# Side-chain swaps in an antibody Fv directed at a ubiquitin-like domain

Target, the ubiquitin-like domain of mouse transmembrane and ubiquitin-like domain-containing protein 2: INVRLKFLNDTEELAVARPEDTVGTLKSKYFPGQESQMKLIYQGRLLQDPARTLSSLNITNNCVIHCHRSPPGA

Starting Fv: VH: EVQLVQSGAEVKKPGSSVKVSCKASGGTSSRYSISWVRQAPGQGLEWMGVIDMKKGTANYAQKFQGRVTITADESTSTAYMELSSLRSEDTAVYYCARSQDDSTLLLSWGQGTLVTVSS VL: NFMLTQPHSVSESPGKTVTISCTRSSGSIGDYIVQWYQQRPGSAPTTVIYENDGGPSGVPDRFSGSIDSSSNSASLTISGLKTEDEADYYCQSDEDGVSDLVFGGGTKLTVL

A model of the two together, with the target as the first chain:
């Protein structure tokens, strides 16, 4: 499935994932080295459990996941 | 940075309608939504509804369903909010605010439009 | 279909710390996103905390946000209070996306 990763600066990255992939797998692939700083938000919910699969979260093709990271200098 | 500029203040009689505009500028071509939030004098913020600027699809808070119509003109990057059957309790400042796609974060806010409903 | 409850007002002296609470009536607050907005008199709101604890650029580090699952509430904490912090503060959350936004009733912060 295709997932649209949307950032605060209005940019998007297309993520190609399988429904059985986990939130943790998605973060590791697209945000290596920044996994703990990157908050993923789907339909107003924070994706906190890295073991949850995309299918168990009802994430389907062409869904938007909002990606917000902690600002530098914190 | 997206800037939102709203139409000017209005004075209306009870029973009439008001239509407030909100023009977005300075943004990218990314898909975005415009929410409408009102604030009566001395009161808190009250969400009225939202429109997807590309699809033109609107959703409304239950309290306003049937009285509010939110529309968009993508070619001018302008959203409109029309509130009908006005009453004195509709006197408020009406804000528009921008969010990314279906995000709940209202990143940018317009300057507000005072609508006064008086006889 | 839920409410966010905030105290109507709080006050504290310059240099001290204040905490503004935001209690969710249903659903676990930790499962959703909480935003905090500051509104100075005569101005539109601005974001001071996003996604529970994230700080926008230009917002001082003395503004912080947190979640307490046991009380089902969010908190905005402002340390080192300054007179310029005197404003109304609103929490916001949702139920499954932008189409169900809810604001708290707002808290007037007075710095005496």
């Amino acid at each position: 499935i295709n997932v649209r990763l949307k950032f605060l600066n209005d940019t998007e990255e297309l993520a190609v994932a399988r429904p059985e992939d986990t939130v943790g797998t998605l973060k590791s692939k697209y945000f290596p080295g920044q996994e703990s700083q990157m908050k993923l938000i789907y339909q107003g919910r924070l994706l906190q459990d890295p073991a949850r699969t995309l299918s168990s979260l009802n994430i389907t093709n062409n869904c938007v996941i909002h990606c917000h990271r902690s600002p530098p200098g914190a | 940075e997206v800037q939102l500029v709203q139409s000017g203040a209005e004075v209306k009689k009870p029973g009439s309608s008001v239509k407030v505009s909100c023009k977005a500028s300075g943004g990218t071509s990314s898909r975005y939504s415009i929410s409408w939030v009102r604030q009566a004098p001395g009161q808190g913020l009250e969400w009225m509804g939202v429109i997807d600027m590309k699809k033109g699809t609107a959703n409304y808070a239950q309290k306003f369903q049937g009285r509010v119509t939110i529309t968009a003109d993508e070619s001018t990057s302008t959203a409109y909010m029309e509130l009908s059957s006005l009453r004195s309790e509709d006197t408020a400042v009406y804000y528009c605010a921008r969010s990314q796609d279906d995000s709940t974060l209202l990143l940018s806010w317009g300057q507000g439009t005072l609508v006064t409903v008086s006889s | 279909n839920f409410m966010l409850t905030q105290p109507h007002s709080v006050s504290e002296s310059p240099g001290k710390t204040v905490t503004i609470s935001c209690t969710r009536s249903s659903g676990s607050i930790g499962d959703y996103i909480v935003q905090w907005y500051q509104q100075r008199p005569g101005s539109a709101p601005t974001t001071v905390i996003y996604e529970n604890d994230g700080g926008p650029s230009g917002v001082p580090d003395r503004f912080s946000g947190s979640i307490d699952s046991s009380s089902n509430s969010a908190s905005l904490t402002i340390s080192g209070l300054k007179t310029e912090d005197e404003a109304d503060y609103y929490c916001q959350s949702d139920e499954d996306g932008v189409s169900d936004l809810v604001f708290g009733g707002g808290t007037k912060l007075t710095v005496l």

All structures and binding effects described here were computed, not measured. Residues were numbered sequentially along each chain, without an antibody numbering scheme.

The site spanned the target's strands and adjoining loops. The heavy chain faced target R4, K6, F7, L8, D10, E12, V64 and H66. The light chain shared target L8 and covered K39, I41, H68 and the loop from Q43 to Q48. Each variant was built on, and compared with, the best design so far, termed the parent.

## Heavy-chain S103R

Heavy-chain S103, in CDR-H3, rested against target H66. The call for S103R was that predicted binding went down. The arginine could not be placed reliably, possibly because a long cation fitted poorly where serine had sat. The parent was retained.

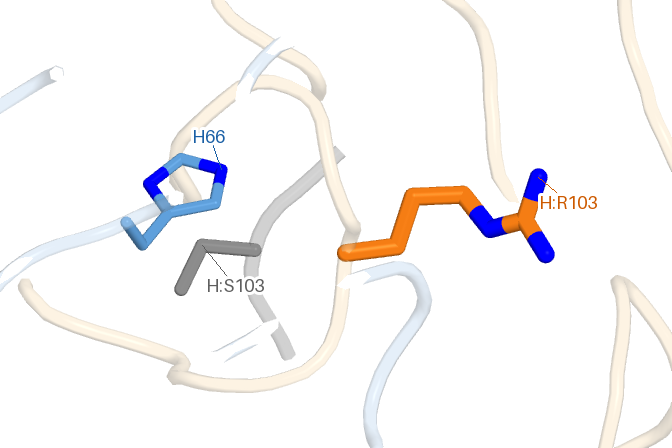
Heavy-chain S103R beside target H66, with the old side chain in gray, the new one in orange and the target in blue. Throughout, dashed lines are the polar contacts of just the one model drawn; only those that persist from model to model count as bonds in the text.

## Heavy-chain Q100Y

Heavy-chain Q100, in CDR-H3, hydrogen-bonded to target D10 and the backbone of F7 and L8, and also lay against L8. When Q100Y was introduced, binding was predicted to weaken. Tyrosine took no well-defined position, and its rigid ring probably could not reproduce the bonds of a flexible amide. The swap was dropped.

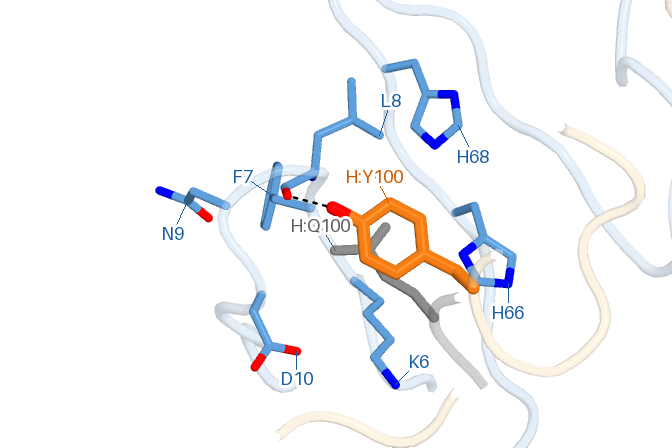
Heavy-chain Q100Y with target K6 through D10, H66 and H68.

## Heavy-chain S30H

Heavy-chain S30, in CDR-H1, hydrogen-bonded to the backbone of target D10. The S30H variant was predicted to associate about as readily as the parent. Histidine kept that bond and added packing against the same residue, apparently to little effect, so serine stayed.

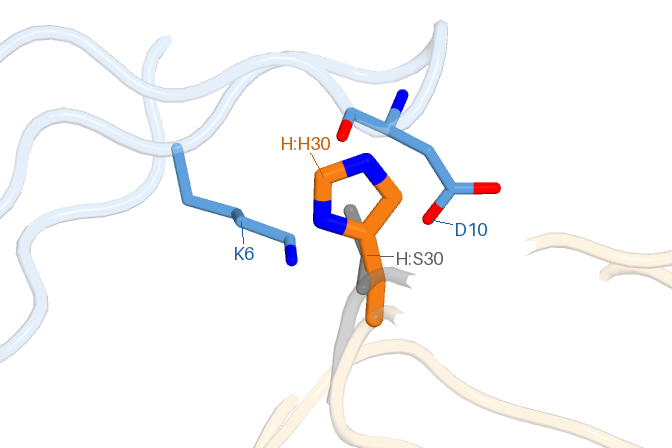
Heavy-chain S30H with target K6 and D10.

## Light-chain I33L/E51N

Light-chain I33, in CDR-L1, touched target I41. Light-chain E51, in CDR-L2, contacted target I41 and H68, hydrogen-bonding to H68 and, through its own backbone, to K39. Predicted affinity following I33L/E51N was roughly maintained relative to the parent. Leucine still met target I41, while asparagine held H68 but gave up I41 and K39. Either both swaps were tolerated or their effects cancelled, and neither was kept.

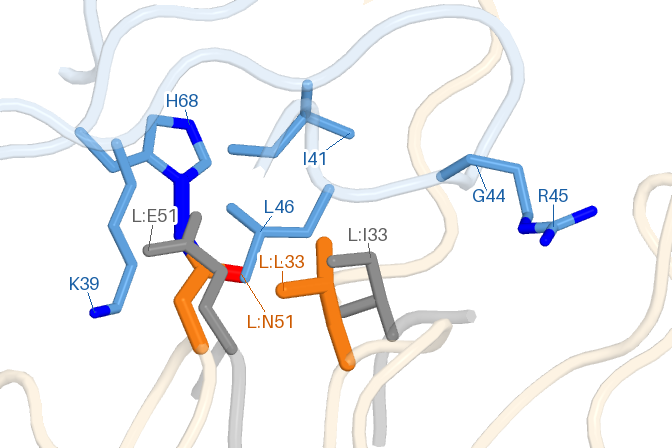
Light-chain I33L/E51N with target K39, I41, G44 through L46 and H68.

## Heavy-chain L107W/light-chain I33W

Heavy-chain L107, in CDR-H3, made a nonpolar contact with target L8, as light-chain I33 did with target I41. For L107W/I33W, the call was that predicted binding fell sharply. Neither tryptophan could be positioned with confidence. The indoles may have been too bulky, although the loss could not be assigned to either alone. Both were discarded.

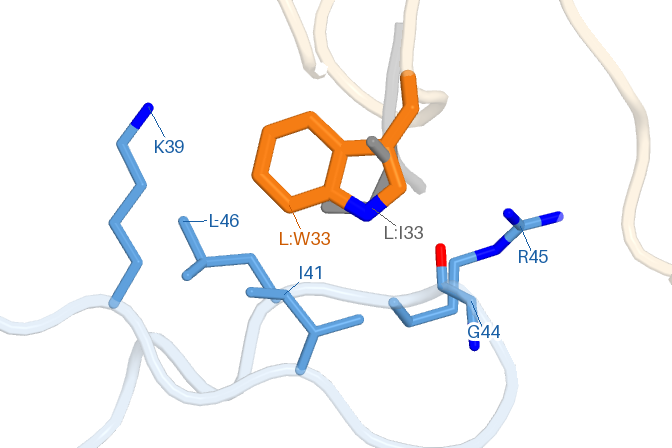
Light-chain I33W with target K39, I41 and G44 through L46.

## Heavy-chain D101E

Heavy-chain D101, in CDR-H3, formed salt bridges with target R4 and K6, touched V64 and lay near the like charge of E12. With D101E in the binder, binding was predicted to improve. Glutamate kept all of these except the bridge to target K6, and its backbone hydrogen-bonded to H66. Heavy-chain D102 now bonded to that histidine through its backbone, and heavy-chain Q100 shifted its packing from target L8 to H66. The extra methylene probably let the loop settle against the strand while still reaching target R4. This variant became the parent.

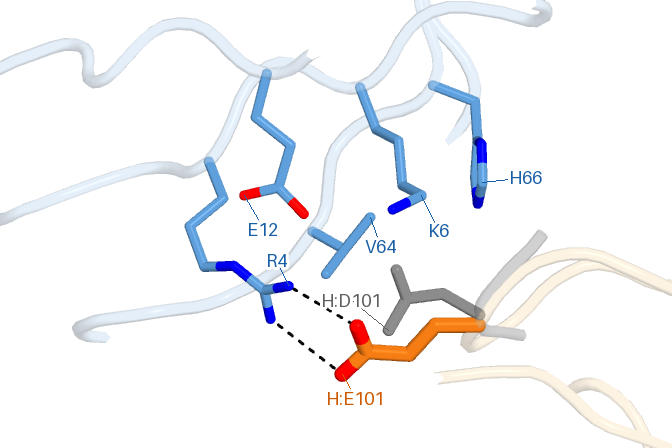
Heavy-chain D101E with target R4, K6, E12, V64 and H66.

## Light-chain D94S

Light-chain D94, in CDR-L3, only grazed target G44. The D94S variant was predicted to associate more readily than the parent. Serine made equally little contact, but hydrogen bonds appeared from light-chain Y32 to target R45 and from light-chain D53 to target H68 and S70. Removing a carboxylate that had no partner on the target may have eased the seating of the surrounding loops. The swap was carried forward.

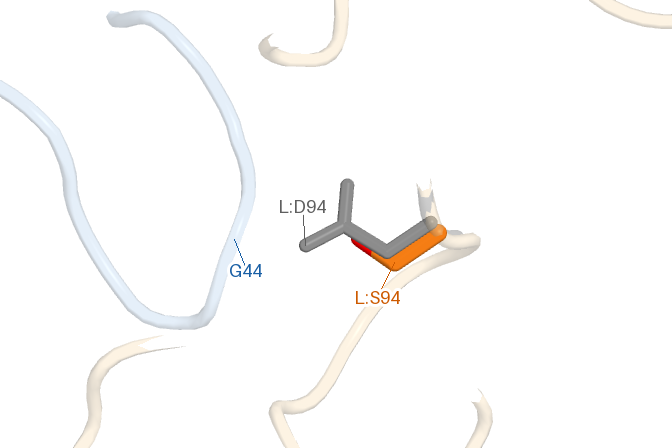
Light-chain D94S with target G44.

## Light-chain G55R

Light-chain G55, in CDR-L2, had no consistent contact with the target. Following G55R, computed affinity increased over that of the parent. Arginine brushed target P71, light-chain E51 gained a hydrogen bond to target H68, and heavy-chain R31 no longer lay near the like-charged target R4. With so slight a direct contact, the benefit may have come from restraining a loop that glycine had left flexible. The swap was kept.

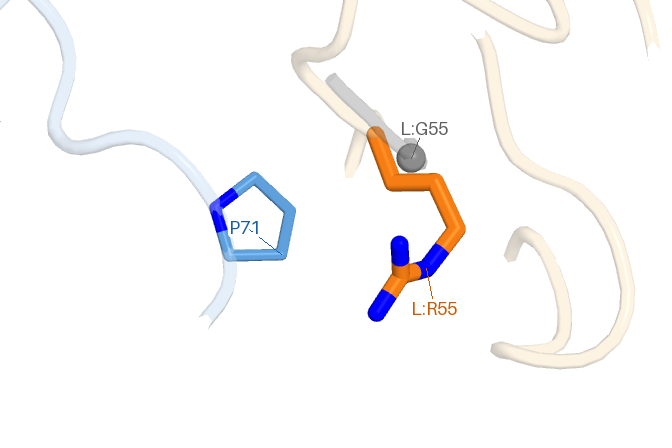
Light-chain G55R with target P71.

## Heavy-chain Q100R

In this parent, heavy-chain Q100 lay against target K6, L8 and H66 and still bonded to D10 and the backbone of F7 and L8. The call for Q100R was a steep drop in predicted binding. Arginine bonded to target H66 and the F7 backbone, but not to L8 or D10. Heavy-chain S29 also lost its backbone bond to target D10, and heavy-chain L107 left target L8. As with tyrosine, a larger residue seemed unable to replace the amide's network. Glutamine stayed.

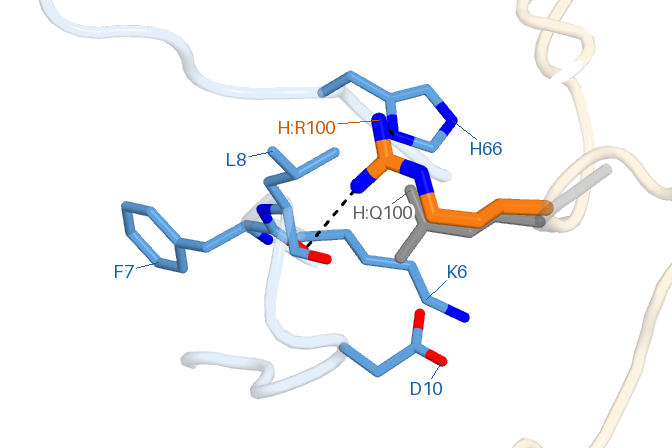
Heavy-chain Q100R with target K6, F7, L8, D10 and H66.

## Light-chain V98I

Light-chain V98, in CDR-L3, sat against target Q43. Once V98I was introduced, binding was expected to weaken. Isoleucine only skimmed that residue, although light-chain I33 gained packing and a backbone hydrogen bond with target G44. The added carbon may have shifted how this target loop was held. Valine was retained.

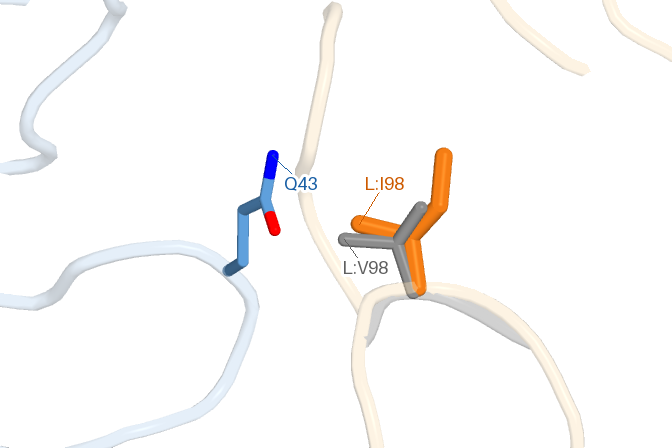
Light-chain V98I with target Q43.

## Light-chain D53L

Light-chain D53, in CDR-L2, formed a salt bridge with target K39, hydrogen-bonded to H68 and S70, and touched P71. The D53L variant was predicted to associate far less readily than the parent. Leucine reached only target A74, and light-chain D31 lost its bonds to target L46 and Q48. A hydrocarbon side chain offered neither charge nor hydrogen bonding, which probably explained the loss. The swap was rejected.

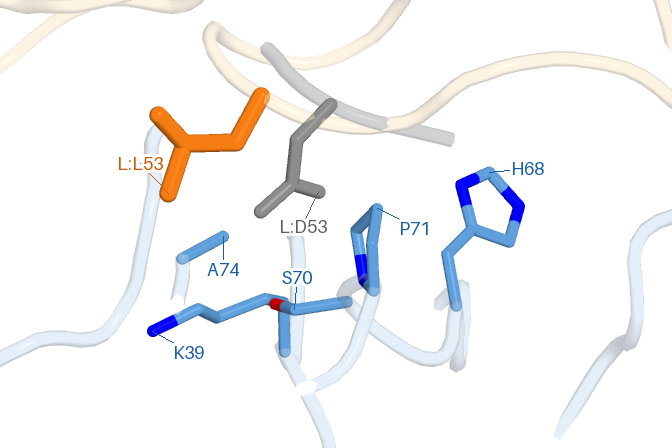
Light-chain D53L with target K39, H68, S70, P71 and A74.

## Heavy-chain R31D

Heavy-chain R31, in CDR-H1, had started near target R4 but made no persistent target contact in this parent. Modelled affinity following R31D decreased relative to the parent. Aspartate found no target partner either, so the contacts did not explain the result. Arginine remained.

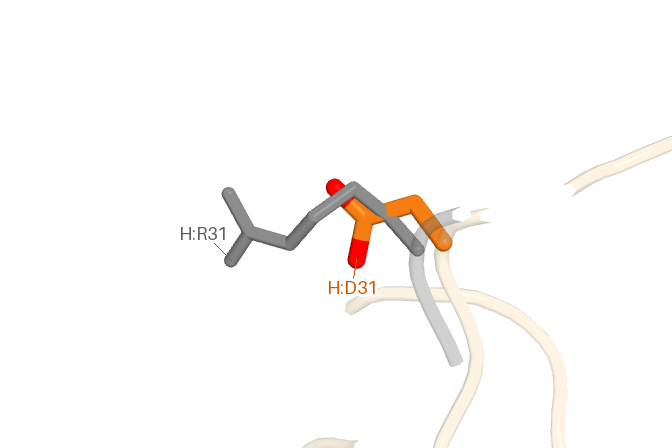
Heavy-chain R31D, with no target residue near enough to be drawn.

## Light-chain Y50W

Light-chain Y50, a framework residue, lay against target L8 and H68. The call for Y50W was that predicted binding went far down. Tryptophan kept only the contact with target L8, and heavy-chain Q100 and L107 both lost their packing on that leucine. A salt bridge gained between heavy-chain R98 and target D10 did not compensate. The larger ring probably disturbed the region where both chains converged. The parent was unchanged.

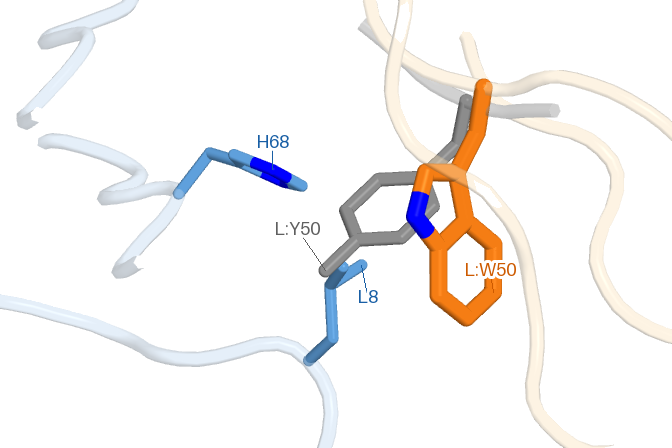
Light-chain Y50W with target L8 and H68.

## Light-chain D53Y

Light-chain D53 still engaged target K39, H68, S70 and P71. When D53Y was introduced, binding was predicted to weaken greatly. Tyrosine touched only target P71, and light-chain D31 lost its bond to target Q48. Together with the leucine result, this suggested a need for a compact carboxylate that a phenolic hydroxyl could not meet. Aspartate was kept.

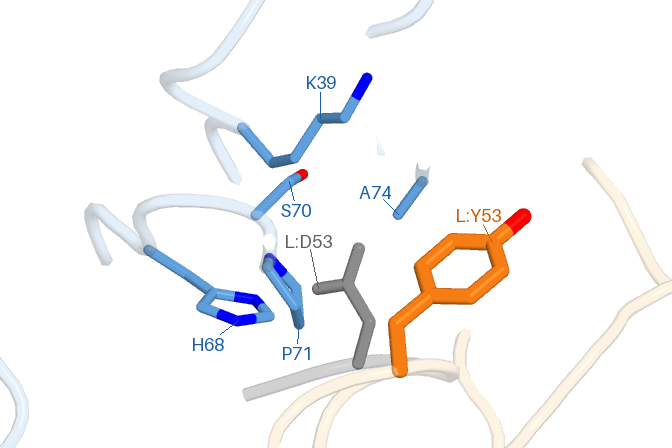
Light-chain D53Y with target K39, H68, S70, P71 and A74.

## Light-chain I33V/D100N

Light-chain I33 contacted target I41, whereas light-chain D100, in CDR-L3, had no stable target contact. The I33V/D100N variant was predicted to associate more readily than the parent. Valine nestled against target I41, G44 and L46 and made a backbone-to-backbone hydrogen bond with G44, while asparagine remained out of contact. Some polar contacts were lost, including the salt bridge from light-chain D96 to target R45. The smaller valine may have allowed a closer approach, but neutralizing the aspartate could also have contributed. Both swaps were carried forward.

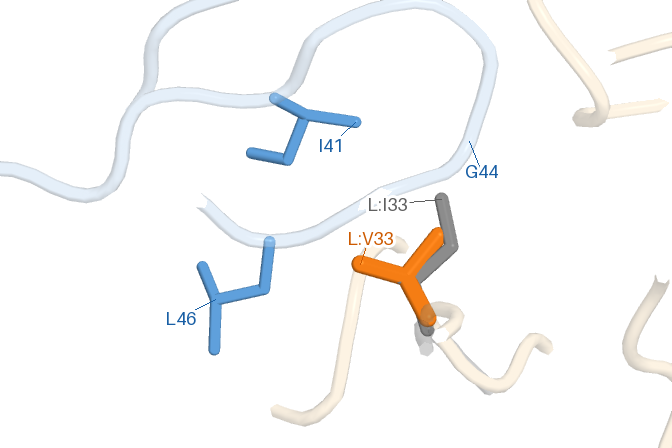
Light-chain I33V with target I41, G44 and L46.

## Heavy-chain T28R/light-chain Y50W

Heavy-chain T28, in CDR-H1, hydrogen-bonded to target D10, and light-chain Y50 touched target L8 and H68. Following T28R/Y50W, predicted affinity decreased sharply from that of the parent. Arginine lay against target D10 and T11, bonding to D10 through its own backbone. Tryptophan again lost target H68, and heavy-chain L107 again left target L8. Because Y50W alone had fared similarly, it was the likelier cause, and the effect of T28R was unresolved. Neither was adopted.

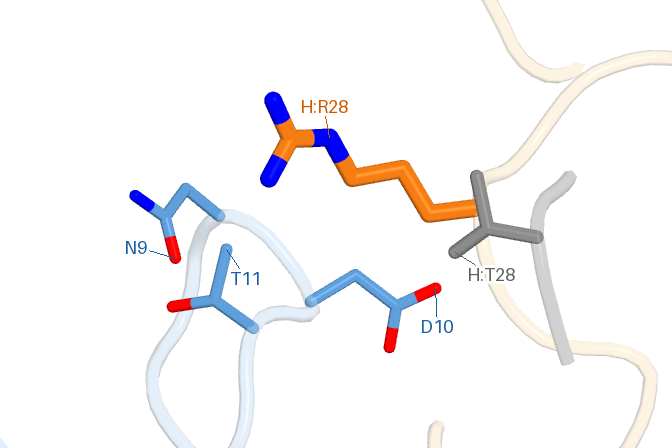
Heavy-chain T28R with target N9, D10 and T11.

## The final design and the target's preferences

The best design overall: VH: EVQLVQSGAEVKKPGSSVKVSCKASGGTSSRYSISWVRQAPGQGLEWMGVIDMKKGTANYAQKFQGRVTITADESTSTAYMELSSLRSEDTAVYYCARSQEDSTLLLSWGQGTLVTVSS VL: NFMLTQPHSVSESPGKTVTISCTRSSGSIGDYVVQWYQQRPGSAPTTVIYENDGRPSGVPDRFSGSIDSSSNSASLTISGLKTEDEADYYCQSSEDGVSNLVFGGGTKLTVL

It combined heavy-chain D101E with light-chain I33V/G55R/D94S/D100N. Its interface was modelled with confidence, and it was predicted to bind far better than the starting Fv.

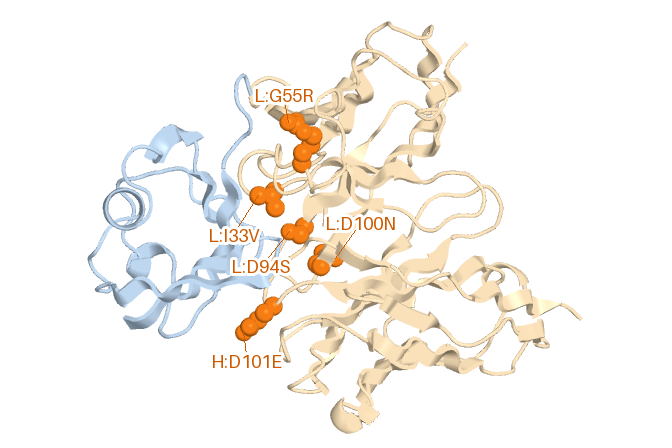
The final complex, with the target in pale blue, the binder in pale orange and the side chains that differ from the start as orange spheres.

The predictions favored an interface carried by closely fitted polar residues. These were glutamine at heavy-chain 100 for target D10 and the F7 and L8 backbone, glutamate at heavy-chain 101 for target R4, and aspartate at light-chain 53 for target K39, H68 and S70. Around them, the favored packing was moderate in size: light-chain Y50 and heavy-chain L107 on target L8, heavy-chain S103 on target H66, light-chain V98 on target Q43, and light-chain V33 on target I41. Where direct contact was slight or absent, they favored light-chain R55, S94 and N100, the last tested only together with V33.

The predictions argued against larger side chains at heavy-chain 100 and 103 or light-chain 50 and 98, and against paired tryptophans at heavy-chain 107 and light-chain 33. They also disfavored aspartate at heavy-chain 31 and, strongly, a nonpolar or aromatic replacement for the carboxylate at light-chain 53.